Editing a nanobody against a RutC family protein

The target, a RutC family protein: MTSRQNISSGSAFEAQIGYSRAVVTGDWVFVSGTTGYNYSTGDISSDVAEQADQTLTNIAAALKDAGASIEDVVRVRYILPDRDDFPKTWPVLQKWFGNVRPAATMVQSALMKEEMKIEIEVTARKGCGNAADQGPVA

The starting nanobody, numbered sequentially rather than by an antibody scheme: QVQLQESGGGLVQAGGSLRLSCAASGNIKKFYEMGWYRQAPGKEREFVAAISIGGLTIYADSVKGRFTISRDNAKNTVYLQMNSLKPEDTAVYYCASGNKKYWGQGTQVTVSS

Computed backbone of the complex, before any changes:
């Protein structure tokens, strides 16, 4: 099946600006850039490691909605306004990606709000994390 | 948990104004995005307006220029100022969080011709 599915977060801004929470095409899932807000409460931590953890929590939820999981992530981009903050996130990144080890890029760039200390973008291929299990698959 | 409560609905003549309020309570500090929706009898619920945490606003074409959404983050309250009301604005108005996880109970707005 090569159909396209746009995954929505429910945000009215998606239609206004012309973006999706994620796009599924075939086995591929492209998740929009994500930040460390708790979208139900509006909270964002002042600590970049806590922001990274919340960001990956948000990404994991979007992947689940798209029929994938964090283990399926093959590509990640980290965007940070302060490059010195990146090592502070490493324990969190190891927790989420230590066994997944996606191809990665880090860049230093301003983000849309001053309180945002990290934004993360991922690409996944459905089921590829299962192929990394012990033993062959058919 | 989070509770949303609308107020300010009522009966008004065409051309009149109403101001709706949506107060958020419970385990929150501030909402990332809030919106107003409305549902007329026999119709699907439709989008009216939304406001982001940073104050960016969007409106349905049918209300643009007549309605204004605003927020008071200190009070966790979102407002909908409705001017130049028309009979087709008659509906139950609901506020909701941006992810549509939390909804208010609704407030009736009736615009008489």
């Amino acid at each position: 099946m090569t159909s396209r599915q746009n995954i929505s977060s429910g945000s009215a801004f998606e239609a206004q600006i012309g973006y999706s929470r994620a796009v599924v095409t075939g086995d591929w899932v492209f998740v929009s850039g994500t930040t460390g807000y708790n979208y139900s409460t509006g909270d964002i931590s002042s600590d970049v490691a806590e922001q990274a953890d919340q960001t990956l929590t948000n990404i994991a939820a979007a992947l689940k909605d798209a029929g994938a999981s964090i283990e399926d992530v093959v590509r990640v981009r980290y965007i940070l306004p302060d490059r010195d903050d990146f090592p502070k996130t490493w324990p969190v990144l190891q927790k989420w990606f230590g066994n997944v080890r996606p191809a990665a890029t880090m860049v230093q760039s301003a983000l849309m709000k001053e309180e945002m200390k990290i934004e993360i973008e991922v690409t996944a291929r459905k089921g590829c994390g299962n192929a990394a299990d012990q033993g062959p698959v058919a | 948990q989070v509770q949303l409560q609308e107020s300010g609905g009522g009966l008004v003549q065409a051309g009149g104004s109403l101001r709706l309020s949506c107060a958020a309570s419970g385990n929150i500090k501030k909402f990332y995005e809030m919106g107003w929706y409305r549902q007329a009898p026999g119709k699907e619920r439709e989008f009216v307006a939304a406001i982001s945490i940073g104050g960016l606003t969007i409106y349905a074409d049918s209300v643009k220029g007549r309605f204004t959404i605003s927020r008071d983050n200190a009070k966790n309250t979102v407002y909908l100022q409705m001017n130049s009301l028309k009979p087709e604005d008659t509906a139950v108005y609901y506020c909701a969080s941006g992810n549509k996880k939390y909804w208010g109970q609704g407030t009736q707005v009736t615009v008489s011709s």

All structures and binding effects here were predicted rather than measured, and may be mistaken.

1. With lysine 29 to tyrosine, tyrosine 32 to isoleucine and glutamate 33 to histidine in place in the binder's CDR1, predicted binding was weaker than for the running best, the starting design. Binder Tyr32 had rested against target Tyr37 and Tyr39, while Lys29 only grazed the target. Binder Glu33 had hydrogen-bonded to target Ser11 and the Ala12 backbone, and touched Phe13. The variant could not be placed reliably on the target, so its new contacts were unknown, and no single edit could be blamed.

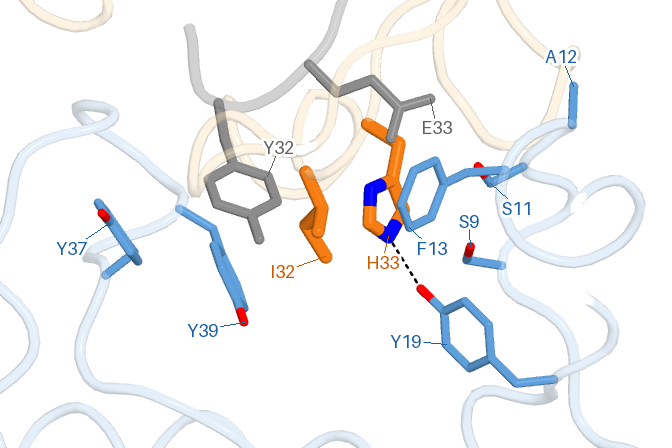
Glutamate 33 to histidine and tyrosine 32 to isoleucine, with old side chains in gray, new ones in orange, and target residues including Ser11, Phe13, Tyr37 and Tyr39 in blue. Each close-up shows one of several predicted models, with close polar atoms joined by dashes; some don't hold up in repeat predictions, and the text doesn't count them.

2. With serine 52 to tyrosine in CDR2, the binder was predicted to underperform the running best. The small serine had sat against Phe13, in a helical part of the target. No dependable binding arrangement emerged for the variant, but a plausible reading was that a tyrosine ring needed more room than this spot offered.

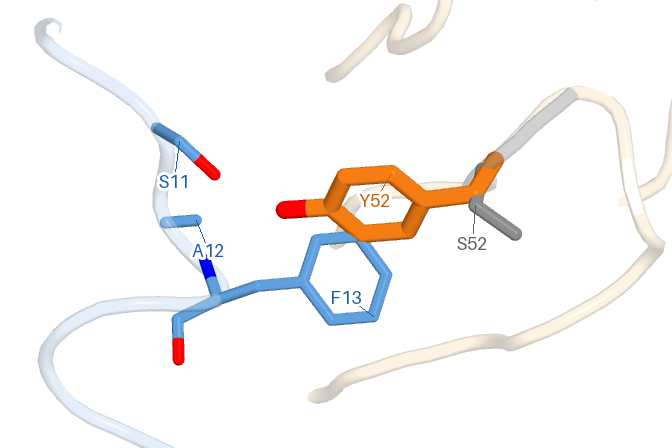
Serine 52 to tyrosine, laid onto the earlier design's pose beside target Ser11, Ala12 and Phe13.

3. According to the prediction, changing glutamate 33 to arginine made the binder worse at holding the target. Glutamate's carboxylate could accept hydrogen bonds from target Ser11 and the Ala12 backbone, whereas arginine's side chain is longer, positively charged and a hydrogen-bond donor. That mismatch probably explained the loss, although the variant's position on the target remained uncertain.

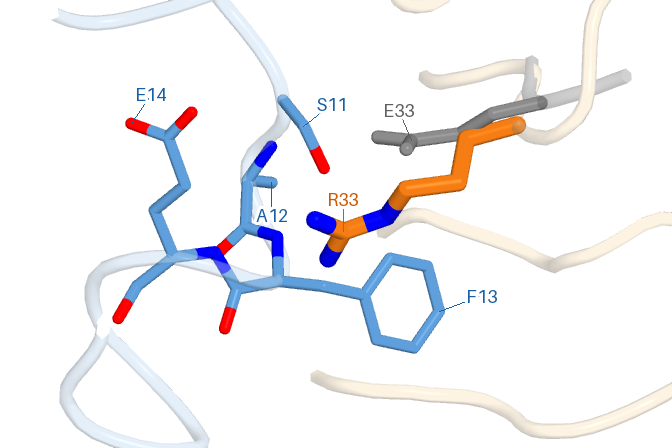
Glutamate 33 to arginine, laid onto the earlier design's pose near target Ser11, Ala12, Phe13 and Glu14.

4. Changing alanine 50 to phenylalanine in CDR2 made the modelled binder bind the target worse. Ala50 had only brushed target Ala12 and Phe13, and the variant had no trustworthy placement. Light contact need not mean free space, and the ring may have crowded either the target or neighbouring binder residues.

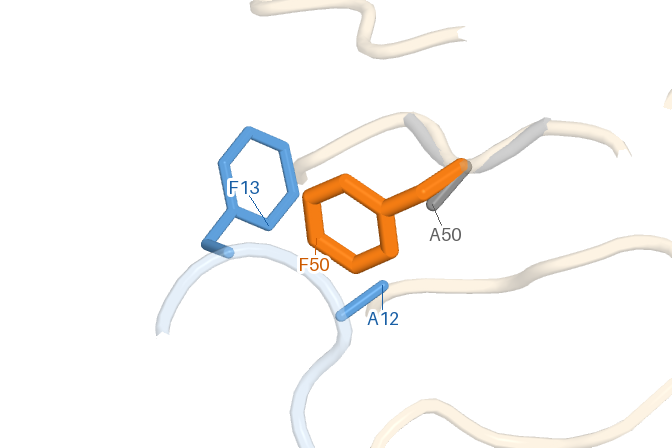
Alanine 50 to phenylalanine, laid onto the earlier design's pose next to target Ala12 and Phe13.

5. The variant combining asparagine 27 to tryptophan, tyrosine 32 to tryptophan and isoleucine 58 to phenylalanine was predicted to bind less strongly than the running best. Binder Asn27 had scarcely reached target Thr41, Tyr32 had met target Tyr37 and Tyr39, and Ile58 had lain against target Ala12, Phe13 and Gln16. Every edit added bulk, so crowding was possible, but without a reliable complex the cause could not be located. The starting design remained the running best.

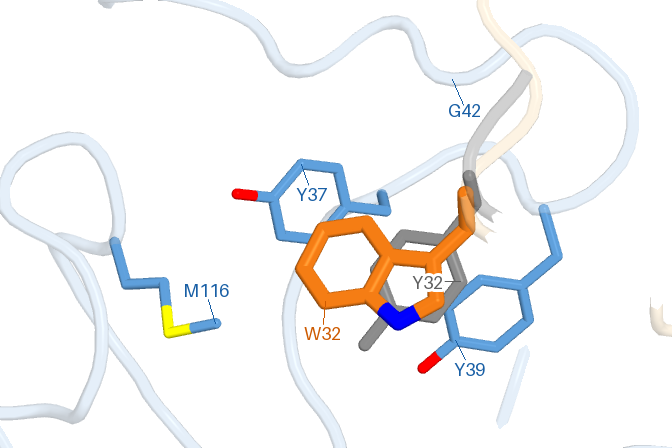
Tyrosine 32 to tryptophan, laid onto the earlier design's pose among target Tyr37, Tyr39, Gly42 and Met116.

6. The glycine 54 to proline edit in CDR2 was computed to be affinity-enhancing. Glycine had hardly touched target Lys113, whereas proline packed against Tyr37 and Lys113, both in target loops, and its backbone hydrogen-bonded to Lys113. Binder Ile58 also traded contact with target Ala12 for Ile17. Proline's ring offered nonpolar surface to the tyrosine ring and lysine's carbon chain, and may also have steadied CDR2. This variant became the running best.

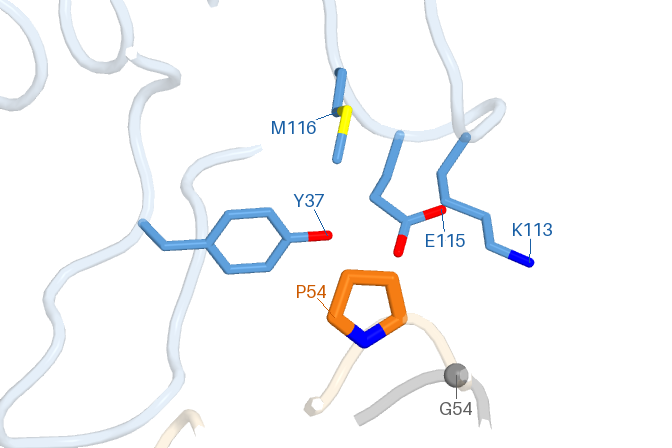
Glycine 54 to proline with target Tyr37, Lys113, Glu115 and Met116.

7. With leucine 56 to phenylalanine in CDR2, predicted binding was stronger than for the running best. Leucine had contacted only target Phe13. Phenylalanine kept that contact and reached target Met112 and Lys113 as well. The broader ring appeared to bridge the nonpolar surface between the target's helix and a neighbouring loop, and the edit was carried forward alongside Pro54.

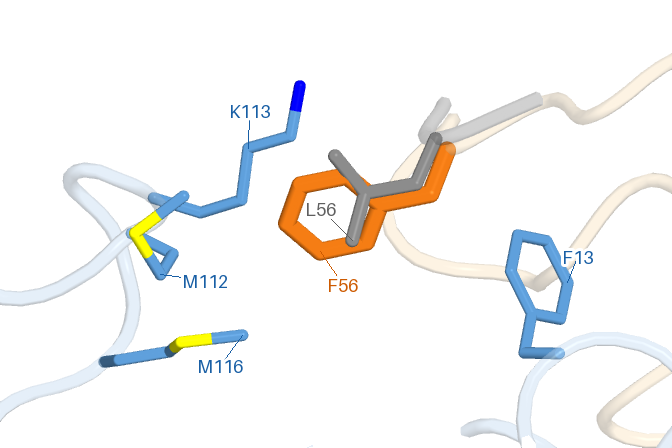
Leucine 56 to phenylalanine with target Phe13, Met112, Lys113 and Met116.

8. With tyrosine 32 to phenylalanine in place, the binder matched the running best in the prediction. The new ring lay against target Tyr37 and Tyr39 as the old one had, which suggested that the hydroxyl was dispensable. A hydrogen bond between the backbones of binder Gly98 and target Ser11 disappeared without evident net cost. The running best stayed as it was.

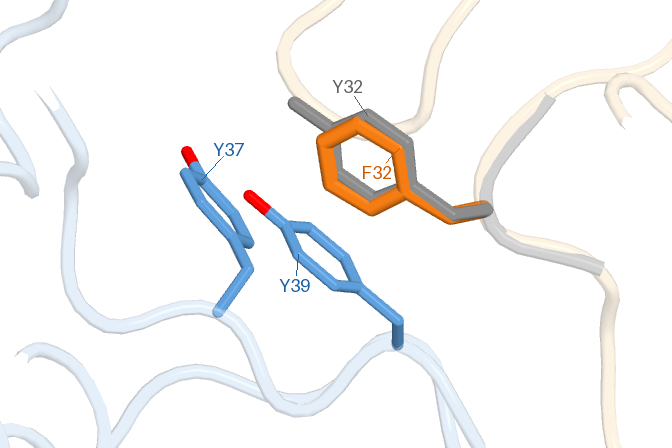
Tyrosine 32 to phenylalanine beside target Tyr37 and Tyr39.

9. According to the prediction, combining glutamate 33 to leucine, phenylalanine 56 to leucine and isoleucine 58 to valine made the binder far worse at holding the target. No reliable complex emerged, leaving only the old contacts to reason from. Leucine could not reproduce binder Glu33's side-chain hydrogen bonds, and the edit at 56 undid the earlier gain. Valine offered less reach toward target Phe13, Gln16 and Ile17. Each edit might have contributed, but their shares could not be separated.

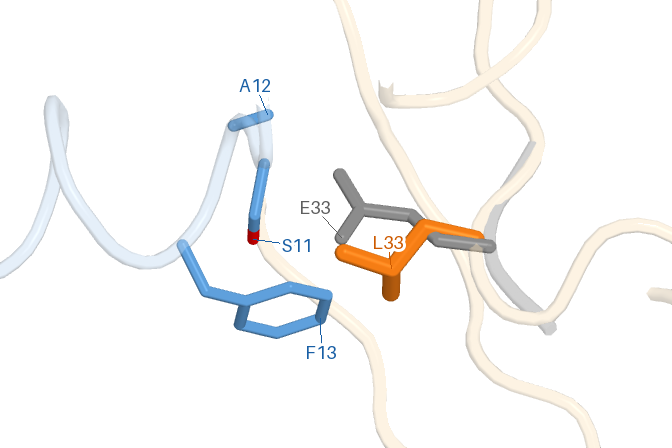
Glutamate 33 to leucine, laid onto the earlier design's pose by target Ser11, Ala12 and Phe13.

10. Together, lysine 30 to serine, tyrosine 32 to leucine and isoleucine 51 to methionine made the modelled binder bind worse. Binder Lys30 had lain along target Thr41 and Gly42, hydrogen-bonding to the Thr41 backbone and forming a salt bridge with Asp43. Serine kept no lasting contact. Binder Leu32 met target Thr41 instead of Tyr37 and Tyr39, while Met51, like isoleucine before it, only skimmed target Phe13. Binder Ile53 gained contact with target Tyr39, apparently too little to offset the lost charge pairing and aromatic packing.

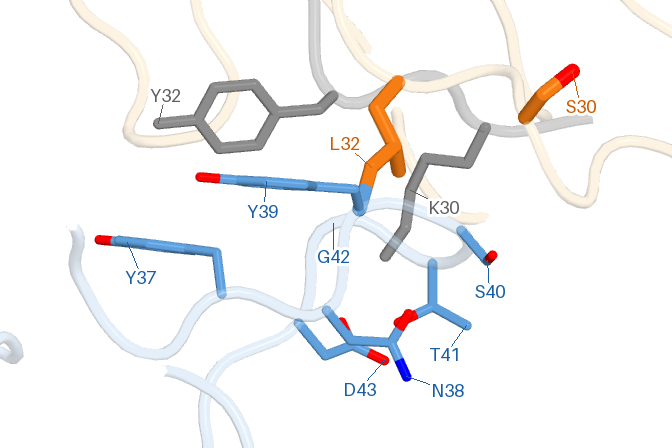
Tyrosine 32 to leucine and lysine 30 to serine along the target stretch from Tyr37 to Asp43.

11. The variant carrying tyrosine 32 to phenylalanine, methionine 34 to isoleucine and isoleucine 53 to valine was predicted to bind more strongly than the running best. Contacts at the edited sites did not explain why: binder Phe32 still met target Tyr37 and Tyr39, Val53 still met target Tyr37 and Gly42, and residue 34 had no stable contact before or after. Elsewhere, binder Lys29 took over from Lys30 in touching target Gly42 and pairing with Asp43. Binder Phe56 reached target Met116, and Gly98 lost its backbone bond to target Ser11. Since Phe32 alone had been neutral, the other edits may have helped the loops resettle, though neither was tested separately. All three were carried forward.

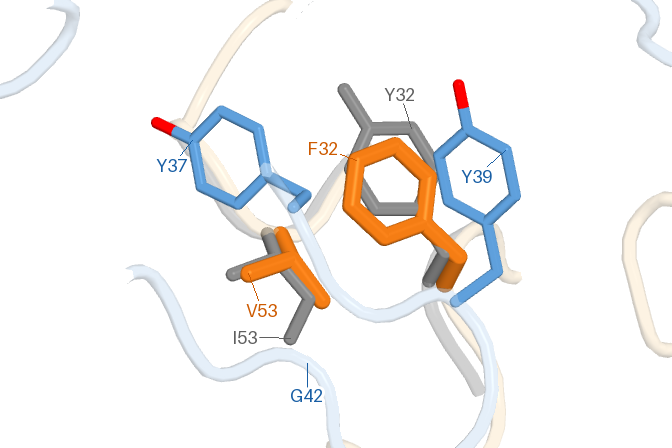
Tyrosine 32 to phenylalanine and isoleucine 53 to valine with target Tyr37, Tyr39 and Gly42.

12. The combination of phenylalanine 32 to histidine, proline 54 to tyrosine and tyrosine 59 to threonine was computed to be strongly affinity-reducing. Binder His32 kept target Tyr39 but lost Tyr37. Binder Tyr54 also left Tyr37, lying against target Met112, Lys113 and Met116, and Thr59 lacked the old faint contact with target Gln16. Binder Phe56 and Ile58 lost target Met116 and Ile17, respectively. Uncovering Tyr37 was a plausible part of the cost, though no edit was isolated.

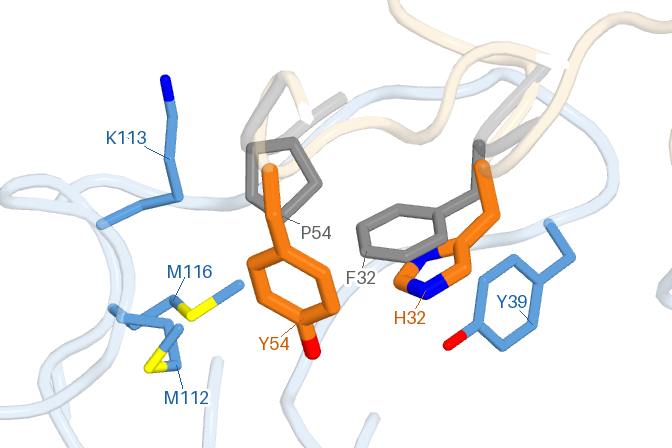
Proline 54 to tyrosine and phenylalanine 32 to histidine near target Tyr39, Met112, Lys113 and Met116, with the old binder laid onto the new pose.

13. With lysine 30 to serine as the only edit, predicted binding was far weaker than for the running best. By this stage binder Lys30 merely brushed target Tyr39, Ser40 and Thr41, and serine still brushed Tyr39. So small a change in contacts did not account for the large loss. Lysine may have supported the shape of CDR1 or supplied useful positive charge near target Asp43.

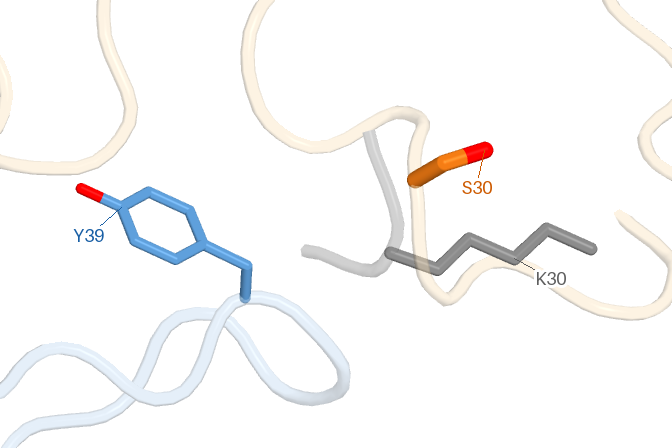
Lysine 30 to serine near target Tyr39, with the old binder laid onto the new pose.

14. With proline 54 to glutamine, the binder was predicted to underperform the running best by a wide margin. Proline had nestled against target Tyr37, Lys113 and Met116, of which glutamine kept only Lys113. Among wider shifts, binder Lys29 lost its salt bridge to target Asp43 while gaining a backbone hydrogen bond with Thr41, and framework Phe47 lost target Gln16. The result supported the inference that proline's compact, rigid ring suited this site.

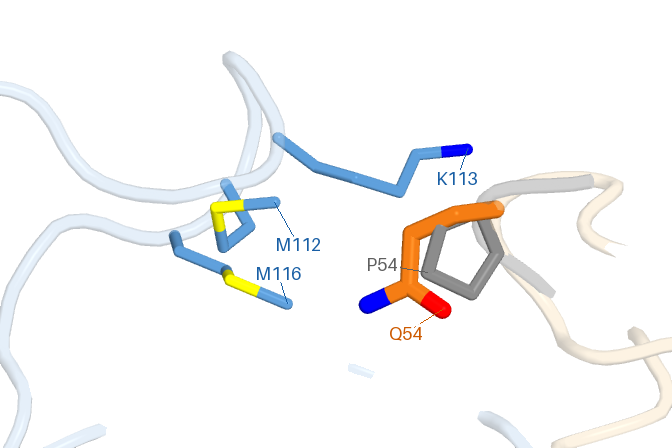
Proline 54 to glutamine near target Met112, Lys113 and Met116, with the old binder laid onto the new pose.

15. According to the prediction, asparagine 99 to aspartate in CDR3 made the binder worse at holding the target. Both side chains only grazed target Ser9 and Gly10, so the contacts offered no explanation. As the two residues have nearly the same shape, the added negative charge was the likeliest cause.

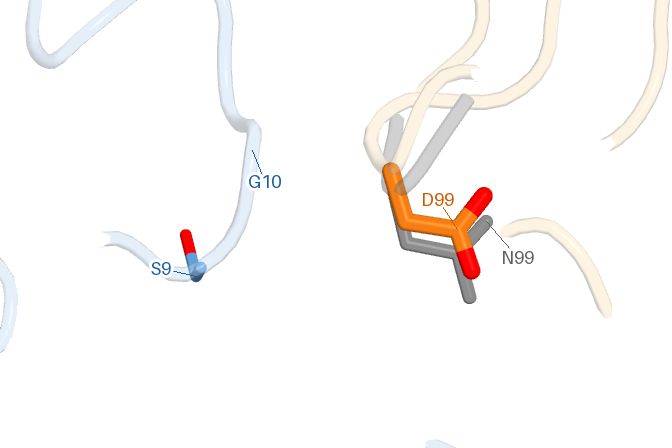
Asparagine 99 to aspartate beside target Ser9 and Gly10.

16. Changing asparagine 99 to tryptophan made no clear difference to modelled binding. Where asparagine had made only glancing contact, tryptophan pressed against target Ser9, Ser11 and Tyr39. However, binder Lys100 lost its hydrogen bond to the backbone of target Gly10. The gain and loss may have cancelled, and the edit was not kept.

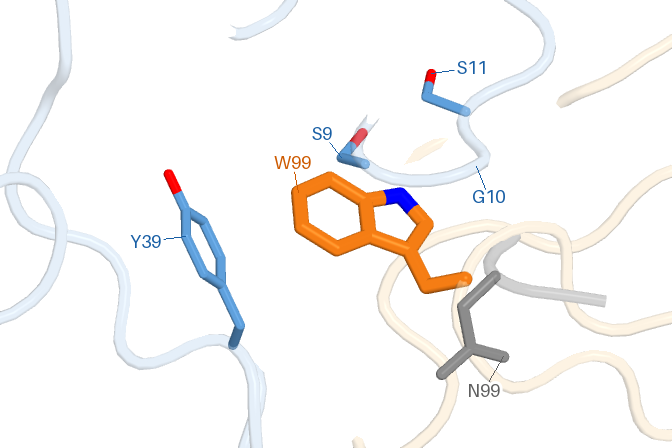
Asparagine 99 to tryptophan with target Ser9, Gly10, Ser11 and Tyr39.

17. The serine 52 to glycine variant was predicted to bind far less strongly than the running best. Serine had fitted against target Phe13, which glycine scarcely reached. Removing the side chain probably left a gap and may have loosened CDR2. Since tyrosine had also fared worse here, the position seemed to need a small side chain.

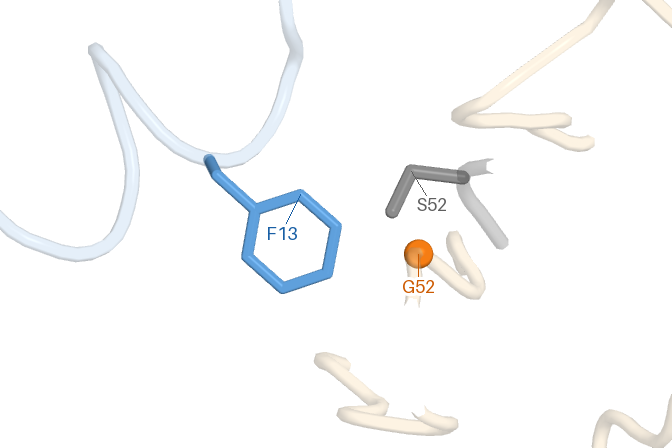
Serine 52 to glycine next to target Phe13.

The best design overall came from trial 11 and was predicted to bind far better than the start. It carried tyrosine 32 to phenylalanine, methionine 34 to isoleucine, isoleucine 53 to valine, glycine 54 to proline and leucine 56 to phenylalanine, and its interface was modelled with confidence.

Its sequence: QVQLQESGGGLVQAGGSLRLSCAASGNIKKFFEIGWYRQAPGKEREFVAAISVPGFTIYADSVKGRFTISRDNAKNTVYLQMNSLKPEDTAVYYCASGNKKYWGQGTQVTVSS

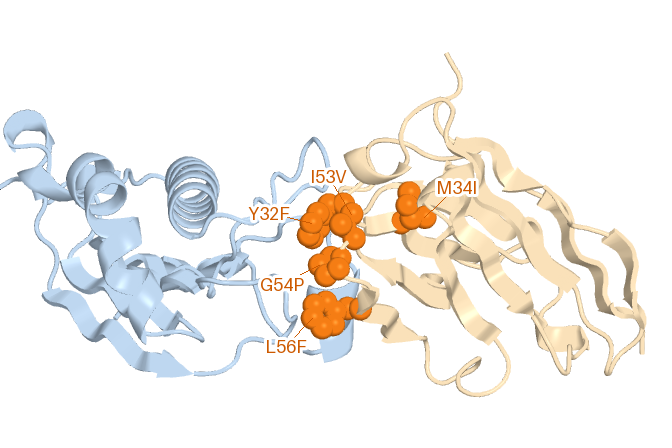
The whole final complex, with the target in pale blue, the binder in pale orange and the side chains that differ from the start as orange spheres.

Against this target, the predictions favored closely fitted nonpolar contact around target Phe13, Tyr37 and the loop bearing Met112, Lys113 and Met116. The clearest gains came from a rigid proline at binder position 54 and an aromatic phenylalanine at 56. These were accompanied by a small serine at 52, aliphatic side chains at 53 and 58, and framework Phe47. At binder position 32, either phenylalanine or tyrosine served against target Tyr37 and Tyr39.

Among polar residues, the predictions favored keeping binder Glu33 to accept hydrogen bonds from target Ser11 and Ala12, and keeping binder Lys30 despite its faint final contacts. The best design also paired its Lys29 with target Asp43 and its Lys100 with the target Gly10 backbone. The binder changes to avoid were large rings at 50 or 52, glycine at 52, arginine at 33, glutamine at 54, serine at 30 and aspartate at 99. Other replacements at 32, 33 and 58 fared poorly only in combined edits, so the predicted case against them was less certain.